# Changing a minibinder against an archaeal nucleotidyltransferase domain

The target is a nucleotidyltransferase domain-containing protein from a Thermoprotei archaeon.

Target sequence: MFEDIVRLKEELETRERFTFYDLPWSERLKVLEKIAEVLESRSEIELAVVYGSFVKRGARFRDIDVAVYLCEGPSSFDYLFELMDLLESVTGYRVDVVVLNDAPAYFGVRVLSKGVVLFERRPGLCLLLYKRFIEEKQALEIYNRYSSY

Starting binder sequence: MSPDDDERYAFLRALRRIFDLRVYARESGMEDLFNAAMRLVAEDGPDDADAAQDMWRFLRRVIRERRRARRRR

Folding the sequences together gives this model.
Amino acid sequence: MFEDIVRLKEELETRERFTFYDLPWSERLKVLEKIAEVLESRSEIELAVVYGSFVKRGARFRDIDVAVYLCEGPSSFDYLFELMDLLESVTGYRVDVVVLNDAPAYFGVRVLSKGVVLFERRPGLCLLLYKRFIEEKQALEIYNRYSSY
Amino acid sequence: MSPDDDERYAFLRALRRIFDLRVYARESGMEDLFNAAMRLVAEDGPDDADAAQDMWRFLRRVIRERRRARRRR
């Protein structure tokens, strides 16, 4: 057990340090379309966004970062792992999935302002969530200002 | 929010994710695996958000790989 974990750690560190992909933007758009098709077919997903280096022009990437907003609160790790497995099988790349429903305001603002929105099941949902994250971020700033000592 | 506040928030979120993963591992019969992996990567503990994120990604991968192996036979 311990030796197997050490070997896995070394393998993952080596792979993550030295495995970068350089994919032209036109091909990244095709990958985004595949991700969108899979995620939009799932009625529990109301919003999907791809962020991080995969959607930065000229950047290489190691994985694809996906954020989802679900119609019902936080999901289990089982759901999350199954979704990652599905997306990896259709794209051929590592996919990290995070859930926006309980994300920190700072993260939500960054993702929704800089990410590529794949779909929103209800028009204006992305803007609504962005406003909620902004308001939450501002409330934290006010709290820190008055609670700071 | 200042850059230092952003870093601190990212750090705390990574720690929350690690805690939630530990709860999941316990409920899924993988607590011994999680604890062994944690001992390997937490000798001094993470001291910034990047380190905490790396630790979370490793622990998540260990748990995910065991889960995949159990489901495939």

All structures and effects on binding described here are computed, not measured.

## The acidic helix and the Tyr106 patch of the target

What happens on changing the binder's arginine 67 to tryptophan? In helix 3, the arginine lies against target Phe81 and forms salt bridges with Asp78 and Glu82.

Prediction: The variant comes out far ahead and becomes the parent sequence, the basis for further changes. Trp67 hydrogen-bonds to target Asp78 and rests against Phe81, Glu82 and Asp85. Its broad ring probably covers this helix better while keeping a polar link. Binder helix 1 also gains contacts with target Tyr106 and Arg110.

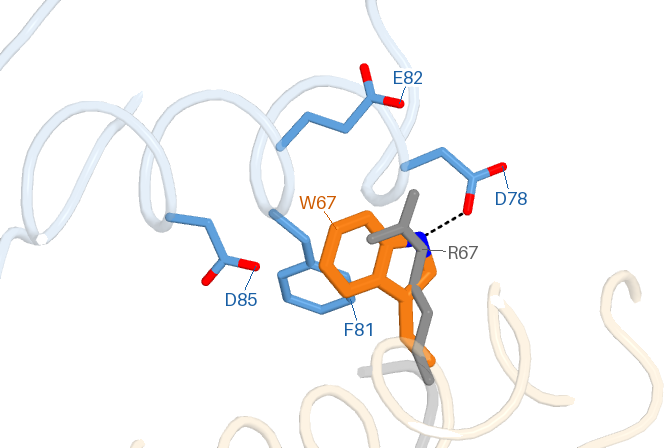
Arginine 67 (gray) to tryptophan (orange), with target Asp78, Phe81, Glu82 and Asp85 in blue. Dashes in these pictures mark polar contacts in a single prediction; some don't hold up in repeat predictions, and the text doesn't count them.

What follows from changing alanine 14 to valine, at a position in binder helix 1 with no steady target contact?

Prediction: Predicted binding is much weaker, so alanine stays. Val14 makes no steady contact either, but the binder shifts, losing its salt bridge to target Arg110 and some contacts with Tyr106. The branched side chain may disturb the binder's own helix packing.

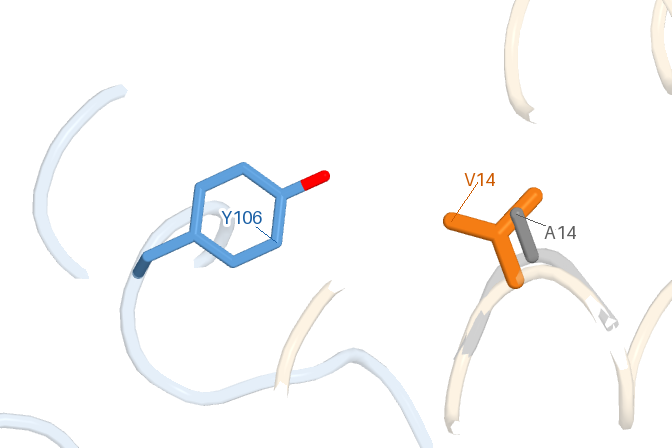
Alanine 14 to valine near target Tyr106, with the old binder overlaid on the new pose.

Binder Arg71, in helix 3, has no lasting contact in the parent sequence. How does changing arginine 71 to glutamate fare?

Prediction: The two come out about level, and the change is not kept. Glu71 also stays free of the target, which may explain why reversing the charge matters little, although binder Arg68 loses its salt bridge to target Glu88.

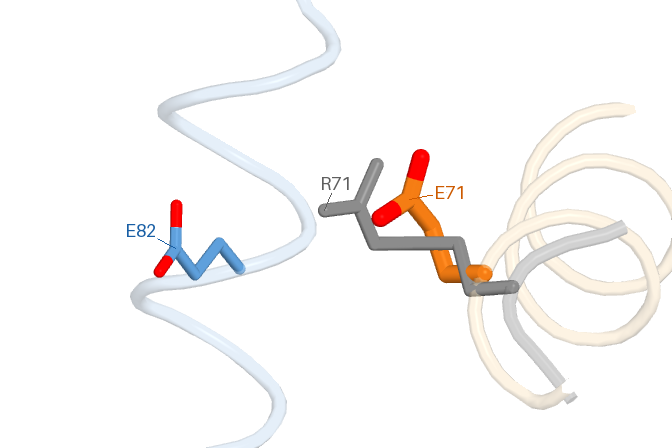
Arginine 71 to glutamate, shown with target Glu82.

What about changing tyrosine 24 to phenylalanine and arginine 64 to phenylalanine together? Tyr24, in binder helix 1, touches target Phe77 and Phe81 and hydrogen-bonds to Asp78. Arg64, in helix 3, touches target Phe81 and Met84 and pairs with Asp85 and Glu88.

Prediction: Predicted binding is essentially unchanged, and neither change carries forward. Both rings keep the same neighbours without the hydrogen bond or salt bridges. Nonpolar packing may make up for the lost polar links.

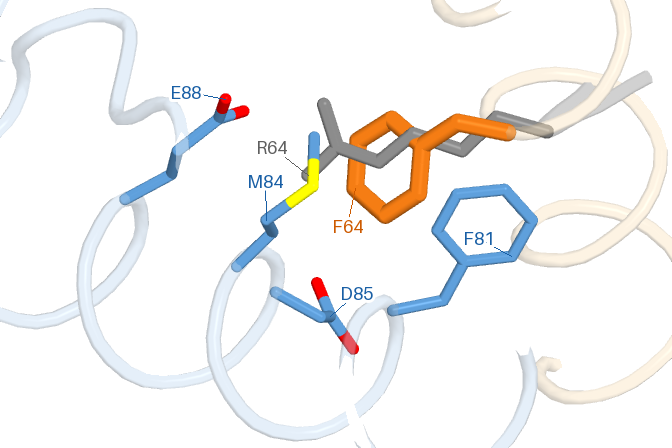
Arginine 64 to phenylalanine beside target Phe81, Met84, Asp85 and Glu88.

## The target's N-terminus and aromatic surfaces

Leu33, in binder helix 2, sits against target Met1 and Ile5. What does changing leucine 33 to valine do?

Prediction: This variant falls far behind, and leucine remains. Val33 reaches target Met1 but not Ile5, and distant contacts with Tyr106 and Arg110 disappear. Valine is probably too short for this hydrophobic spot, and it is also less suited to a helix.

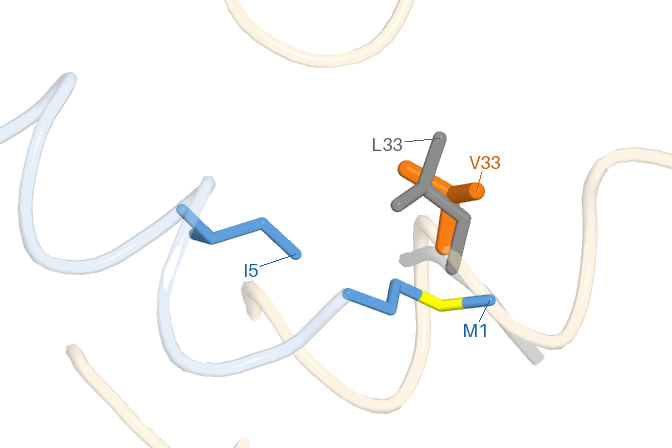
Leucine 33 to valine, with target Met1 and Ile5.

In binder helix 1, Tyr9 meets target Tyr106 through packing and a backbone hydrogen bond. What is the effect of changing tyrosine 9 to alanine?

Prediction: Modelled binding holds steady, and the parent sequence stands. Ala9 still touches target Tyr106, while binder Ala10 and Met1 gain contacts with target Tyr106 and Glu141, respectively. These may compensate for the missing ring.

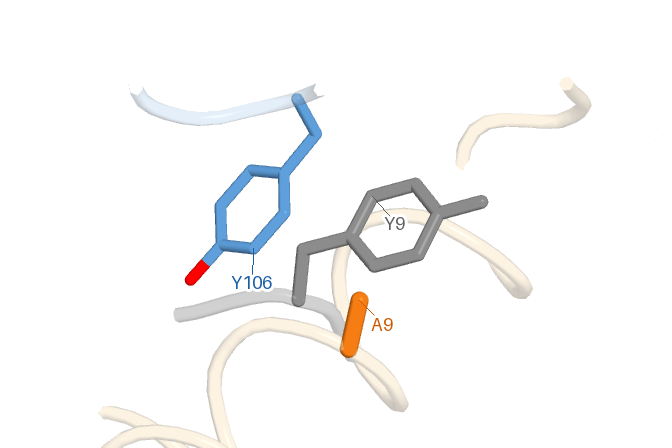
Tyrosine 9 to alanine beside target Tyr106.

How does the binder respond to changing aspartate 6 to leucine along with arginine 64 to phenylalanine? Asp6, in helix 1, forms a salt bridge with target Arg110, as Arg64 does with target Asp85 and Glu88.

Prediction: The variant comes out roughly even and is set aside. The binder shifts, with Leu6 only grazing target Tyr106 and Phe64 lying across target Phe81, Met84, Asp85 and Glu88. The salt bridges appear replaceable, at least in this combination.

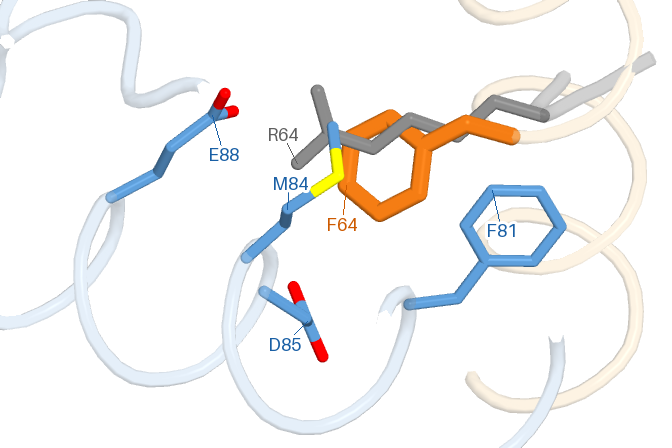
Arginine 64 to phenylalanine among target Phe81, Met84, Asp85 and Glu88.

Arg68, in binder helix 3, also pairs with target Asp85 and Glu88. What comes of changing arginine 68 to threonine?

Prediction: Predicted binding is weaker, so arginine is retained. Thr68 only brushes target Asp85, and binder Trp67 loses its contact with that residue. A short, neutral side chain probably cannot replace arginine's reach and charge over this acidic surface.

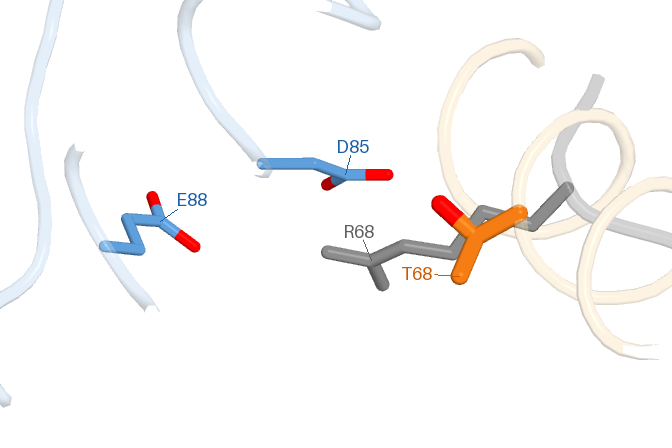
Arginine 68 to threonine, with target Asp85 and Glu88.

## The target's first helix

Phe58, in binder helix 3, nestles against target Ile5, Leu8, Lys9 and Leu12. Where does changing phenylalanine 58 to arginine lead?

Prediction: The variant comes out behind and is dropped. Arg58 touches target Leu12 and hydrogen-bonds to its backbone, but the binder moves, and its Leu33 and Leu40 both lose target Ile5. A flexible, charged side chain seems a poor substitute for a ring on this largely hydrophobic face.

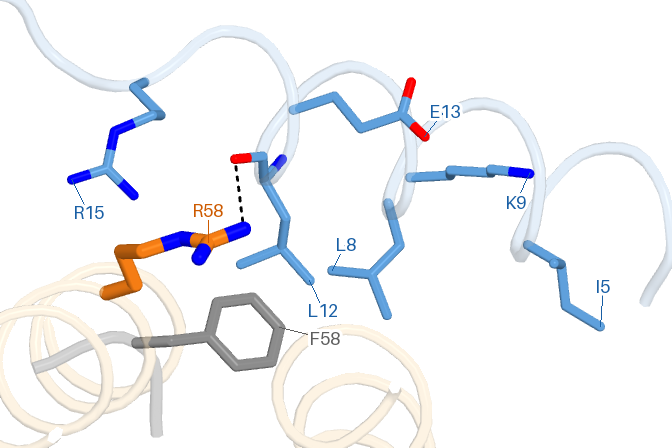
Phenylalanine 58 to arginine, with target Ile5, Leu8, Lys9, Leu12, Glu13 and Arg15.

What if binder helix 2 takes two changes, leucine 33 to phenylalanine and leucine 40 to phenylalanine? Leu33 contacts target Met1 and Ile5, while Leu40 contacts target Ile5, Val6 and Lys9.

Prediction: The pair comes out far behind, and both leucines stay. The binder cannot be placed reliably, so its new contacts are unknown. The rings may crowd the interface or the binder's core, but neither can be blamed individually.

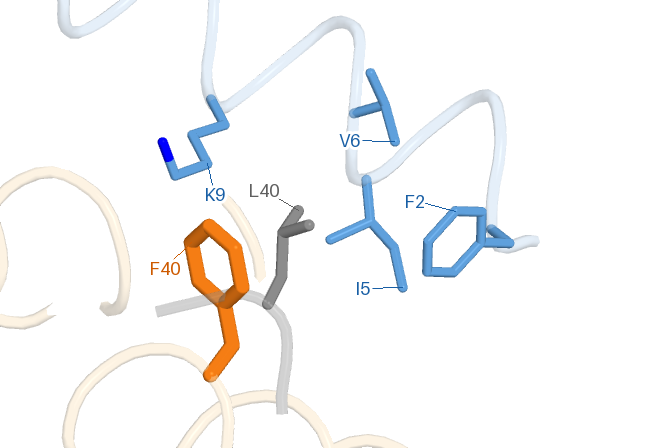
Leucine 40 to phenylalanine, overlaid on the parent sequence's pose, with target Phe2, Ile5, Val6 and Lys9.

## Along the binder's first helix

What results from changing arginine 13 to tryptophan together with arginine 64 to phenylalanine? Binder Arg13 leans on target Tyr106 and Phe107, and binder Arg64 spans the target helix from Phe81 to Glu88.

Prediction: Predicted binding is stronger, and both changes join Trp67 in the parent sequence. Trp13 settles against target Val98, Ala103, Pro104 and Phe107, while Phe64 covers target Phe81, Met84, Asp85 and Glu88. The nonpolar patch plausibly suits tryptophan, and earlier pairs containing Phe64 came out level. Still, neither change is tested alone, so the gain belongs to the pair.

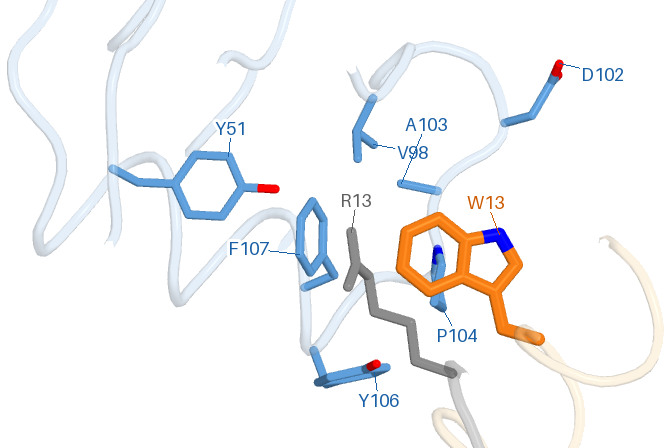
Arginine 13 to tryptophan, with target Tyr51, Val98, Asp102, Ala103, Pro104, Tyr106 and Phe107.

Binder Tyr9 now touches target Tyr106 and Leu140 and hydrogen-bonds to Asn144, while binder Leu21 touches target Phe77. How do tyrosine 9 to methionine and leucine 21 to valine fare together?

Prediction: The variant is neither ahead nor behind and is not adopted. Met9 keeps target Tyr106, Val21 keeps target Phe77, and binder Asp5 picks up a hydrogen bond to target Asn144. Enough contact apparently survives.

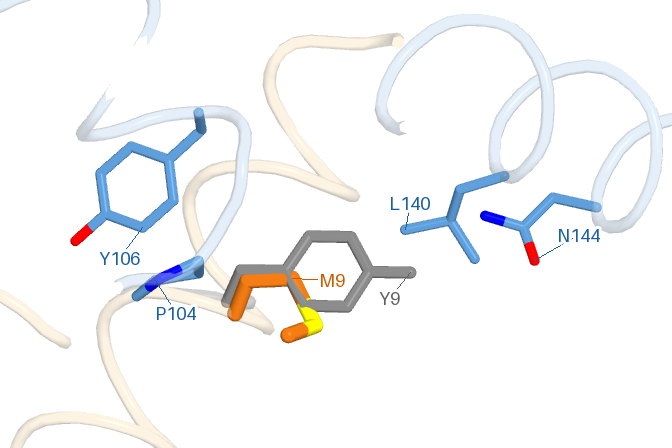
Tyrosine 9 to methionine, with target Pro104, Tyr106, Leu140 and Asn144.

What about tyrosine 9 to alanine combined with tyrosine 24 to phenylalanine? Besides packing, these binder tyrosines hydrogen-bond to target Asn144 and Asp78, respectively.

Prediction: Computed binding is about the same, so both tyrosines remain. Ala9 touches target Tyr106, and Phe24 retains target Phe77, Asp78 and Phe81. The ring at 24 seems to matter more than its hydroxyl, and binder Asp5 again bonds to target Asn144.

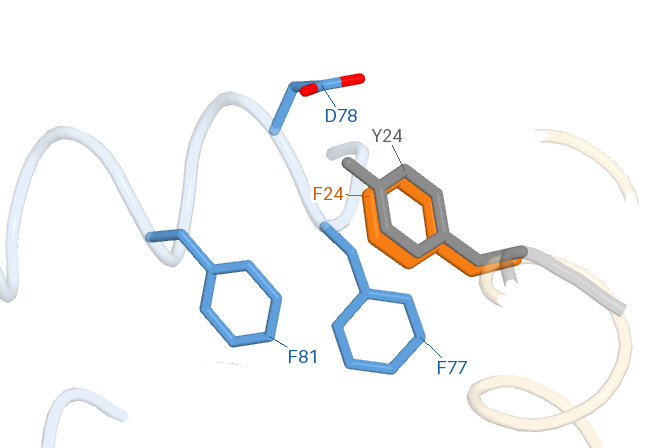
Tyrosine 24 to phenylalanine against target Phe77, Asp78 and Phe81.

## Around binder position 58 and the binder's N-terminus

Binder Asp20, in helix 1, touches target Phe77, and binder Phe58 now touches target Ile5, Lys9 and Leu12. What follows from aspartate 20 to serine plus phenylalanine 58 to tyrosine?

Prediction: This variant comes out level, leaving the parent sequence in place. Ser20 still meets target Phe77, a contact that probably needs no charge. Tyr58 loses target Ile5 but holds Lys9 and Leu12.

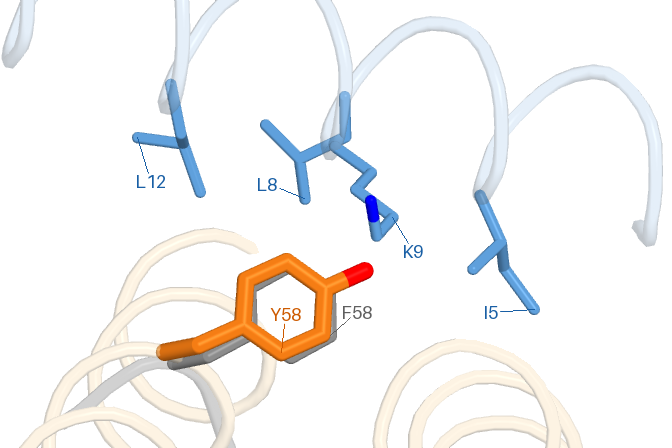
Phenylalanine 58 to tyrosine, with target Ile5, Leu8, Lys9 and Leu12.

What if phenylalanine 58 to tyrosine, facing the target's first helix, comes with glutamine 53 to glutamate? Gln53, in binder helix 3, has no stable target partner.

Prediction: There is little difference in predicted binding, and neither change is kept. Glu53 finds no partner either, which may be why its charge is tolerated. Tyr58 retains only target Leu12, and the contacts do not clearly explain why that costs so little.

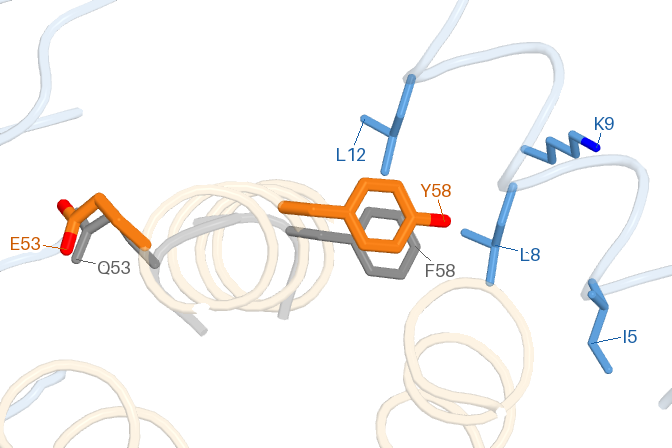
Phenylalanine 58 to tyrosine and glutamine 53 to glutamate, with target Ile5, Leu8, Lys9 and Leu12.

What does phenylalanine 58 to tyrosine do alone, adding a hydroxyl to the binder ring that meets target Ile5, Lys9 and Leu12?

Prediction: It comes out on a par with the parent sequence, which keeps phenylalanine. Tyr58 contacts target Lys9 and Leu12, and binder Arg61 gains a salt bridge to target Asp96. Unlike arginine, either aromatic ring appears to serve here.

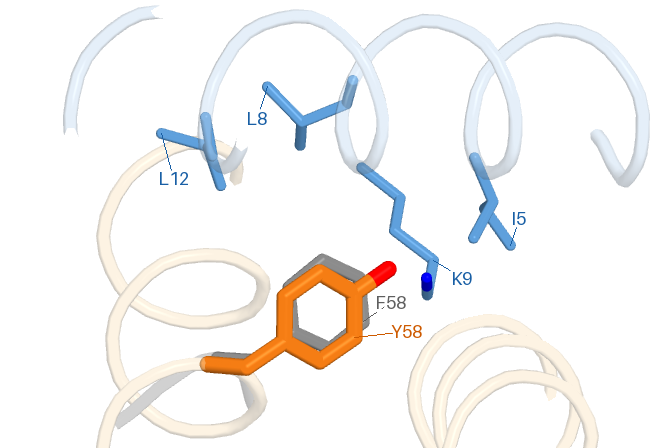
The single change of phenylalanine 58 to tyrosine beside target Ile5, Leu8, Lys9 and Leu12.

The binder's Met1, in its opening loop, rests on target Lys137 and Glu141. How does changing methionine 1 to tyrosine turn out?

Prediction: Predicted binding hardly moves, and methionine stays. Tyr1 keeps both contacts and adds a backbone hydrogen bond to target Glu141. A chain end may be too mobile for that bond to add much.

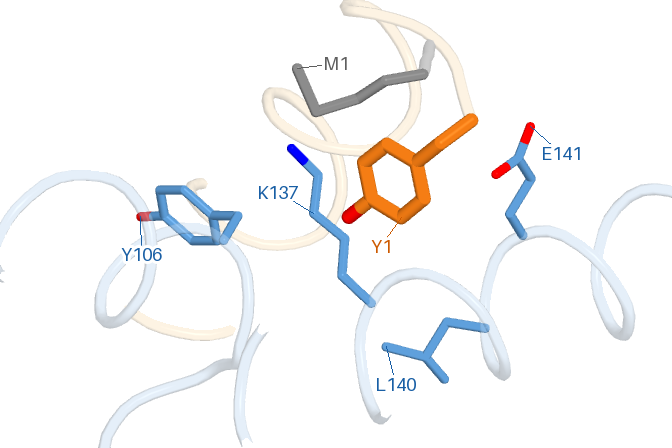
Methionine 1 to tyrosine, with target Tyr106, Lys137, Leu140 and Glu141.

## What the target wants from a binder

The best design overall carries arginine 13 to tryptophan, arginine 64 to phenylalanine and arginine 67 to tryptophan. Its interface is confidently modelled, and its predicted binding is much stronger than that of the starting design.

Final binder sequence: MSPDDDERYAFLWALRRIFDLRVYARESGMEDLFNAAMRLVAEDGPDDADAAQDMWRFLRRVIFERWRARRRR

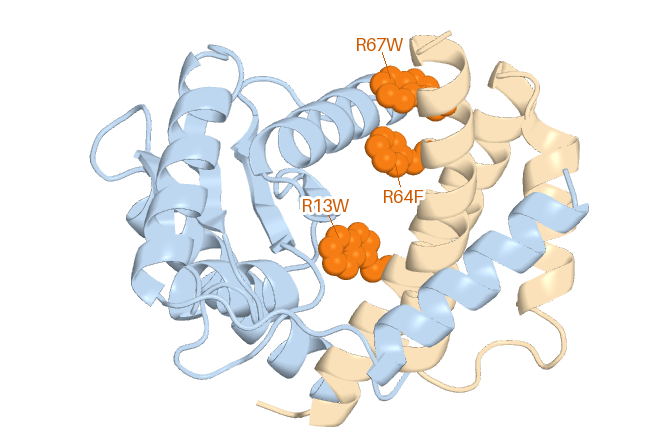
The whole final complex, with the target pale blue, the binder pale orange and the changed side chains as orange spheres.

The predictions favor aromatic packing bordered by positive charge along the target helix around Phe81. Tryptophan at binder position 67 has the clearest support, and arginine at 68 reaches target Asp85 and Glu88. They also favor binder Trp13 and Phe64 as a pair, with Trp13 on the nonpolar patch around target Pro104 and Phe107.

Against the target's first helix, the predictions favor leucine at binder position 33 and phenylalanine or tyrosine at 58. Binder Leu40 also lies there, though it is changed only together with Leu33. Binder Arg57 and Arg60 pair with target Asp96, but their importance is untested.

Binder positions 1, 6, 9, 20, 21, 24, 53 and 71 tolerate the replacements tried, with no clear gain. The predictions argue against valine at 33, phenylalanines at both 33 and 40, arginine at 58 and threonine at 68. They also strongly favor alanine over valine at 14, showing that a position can matter without steadily touching the target.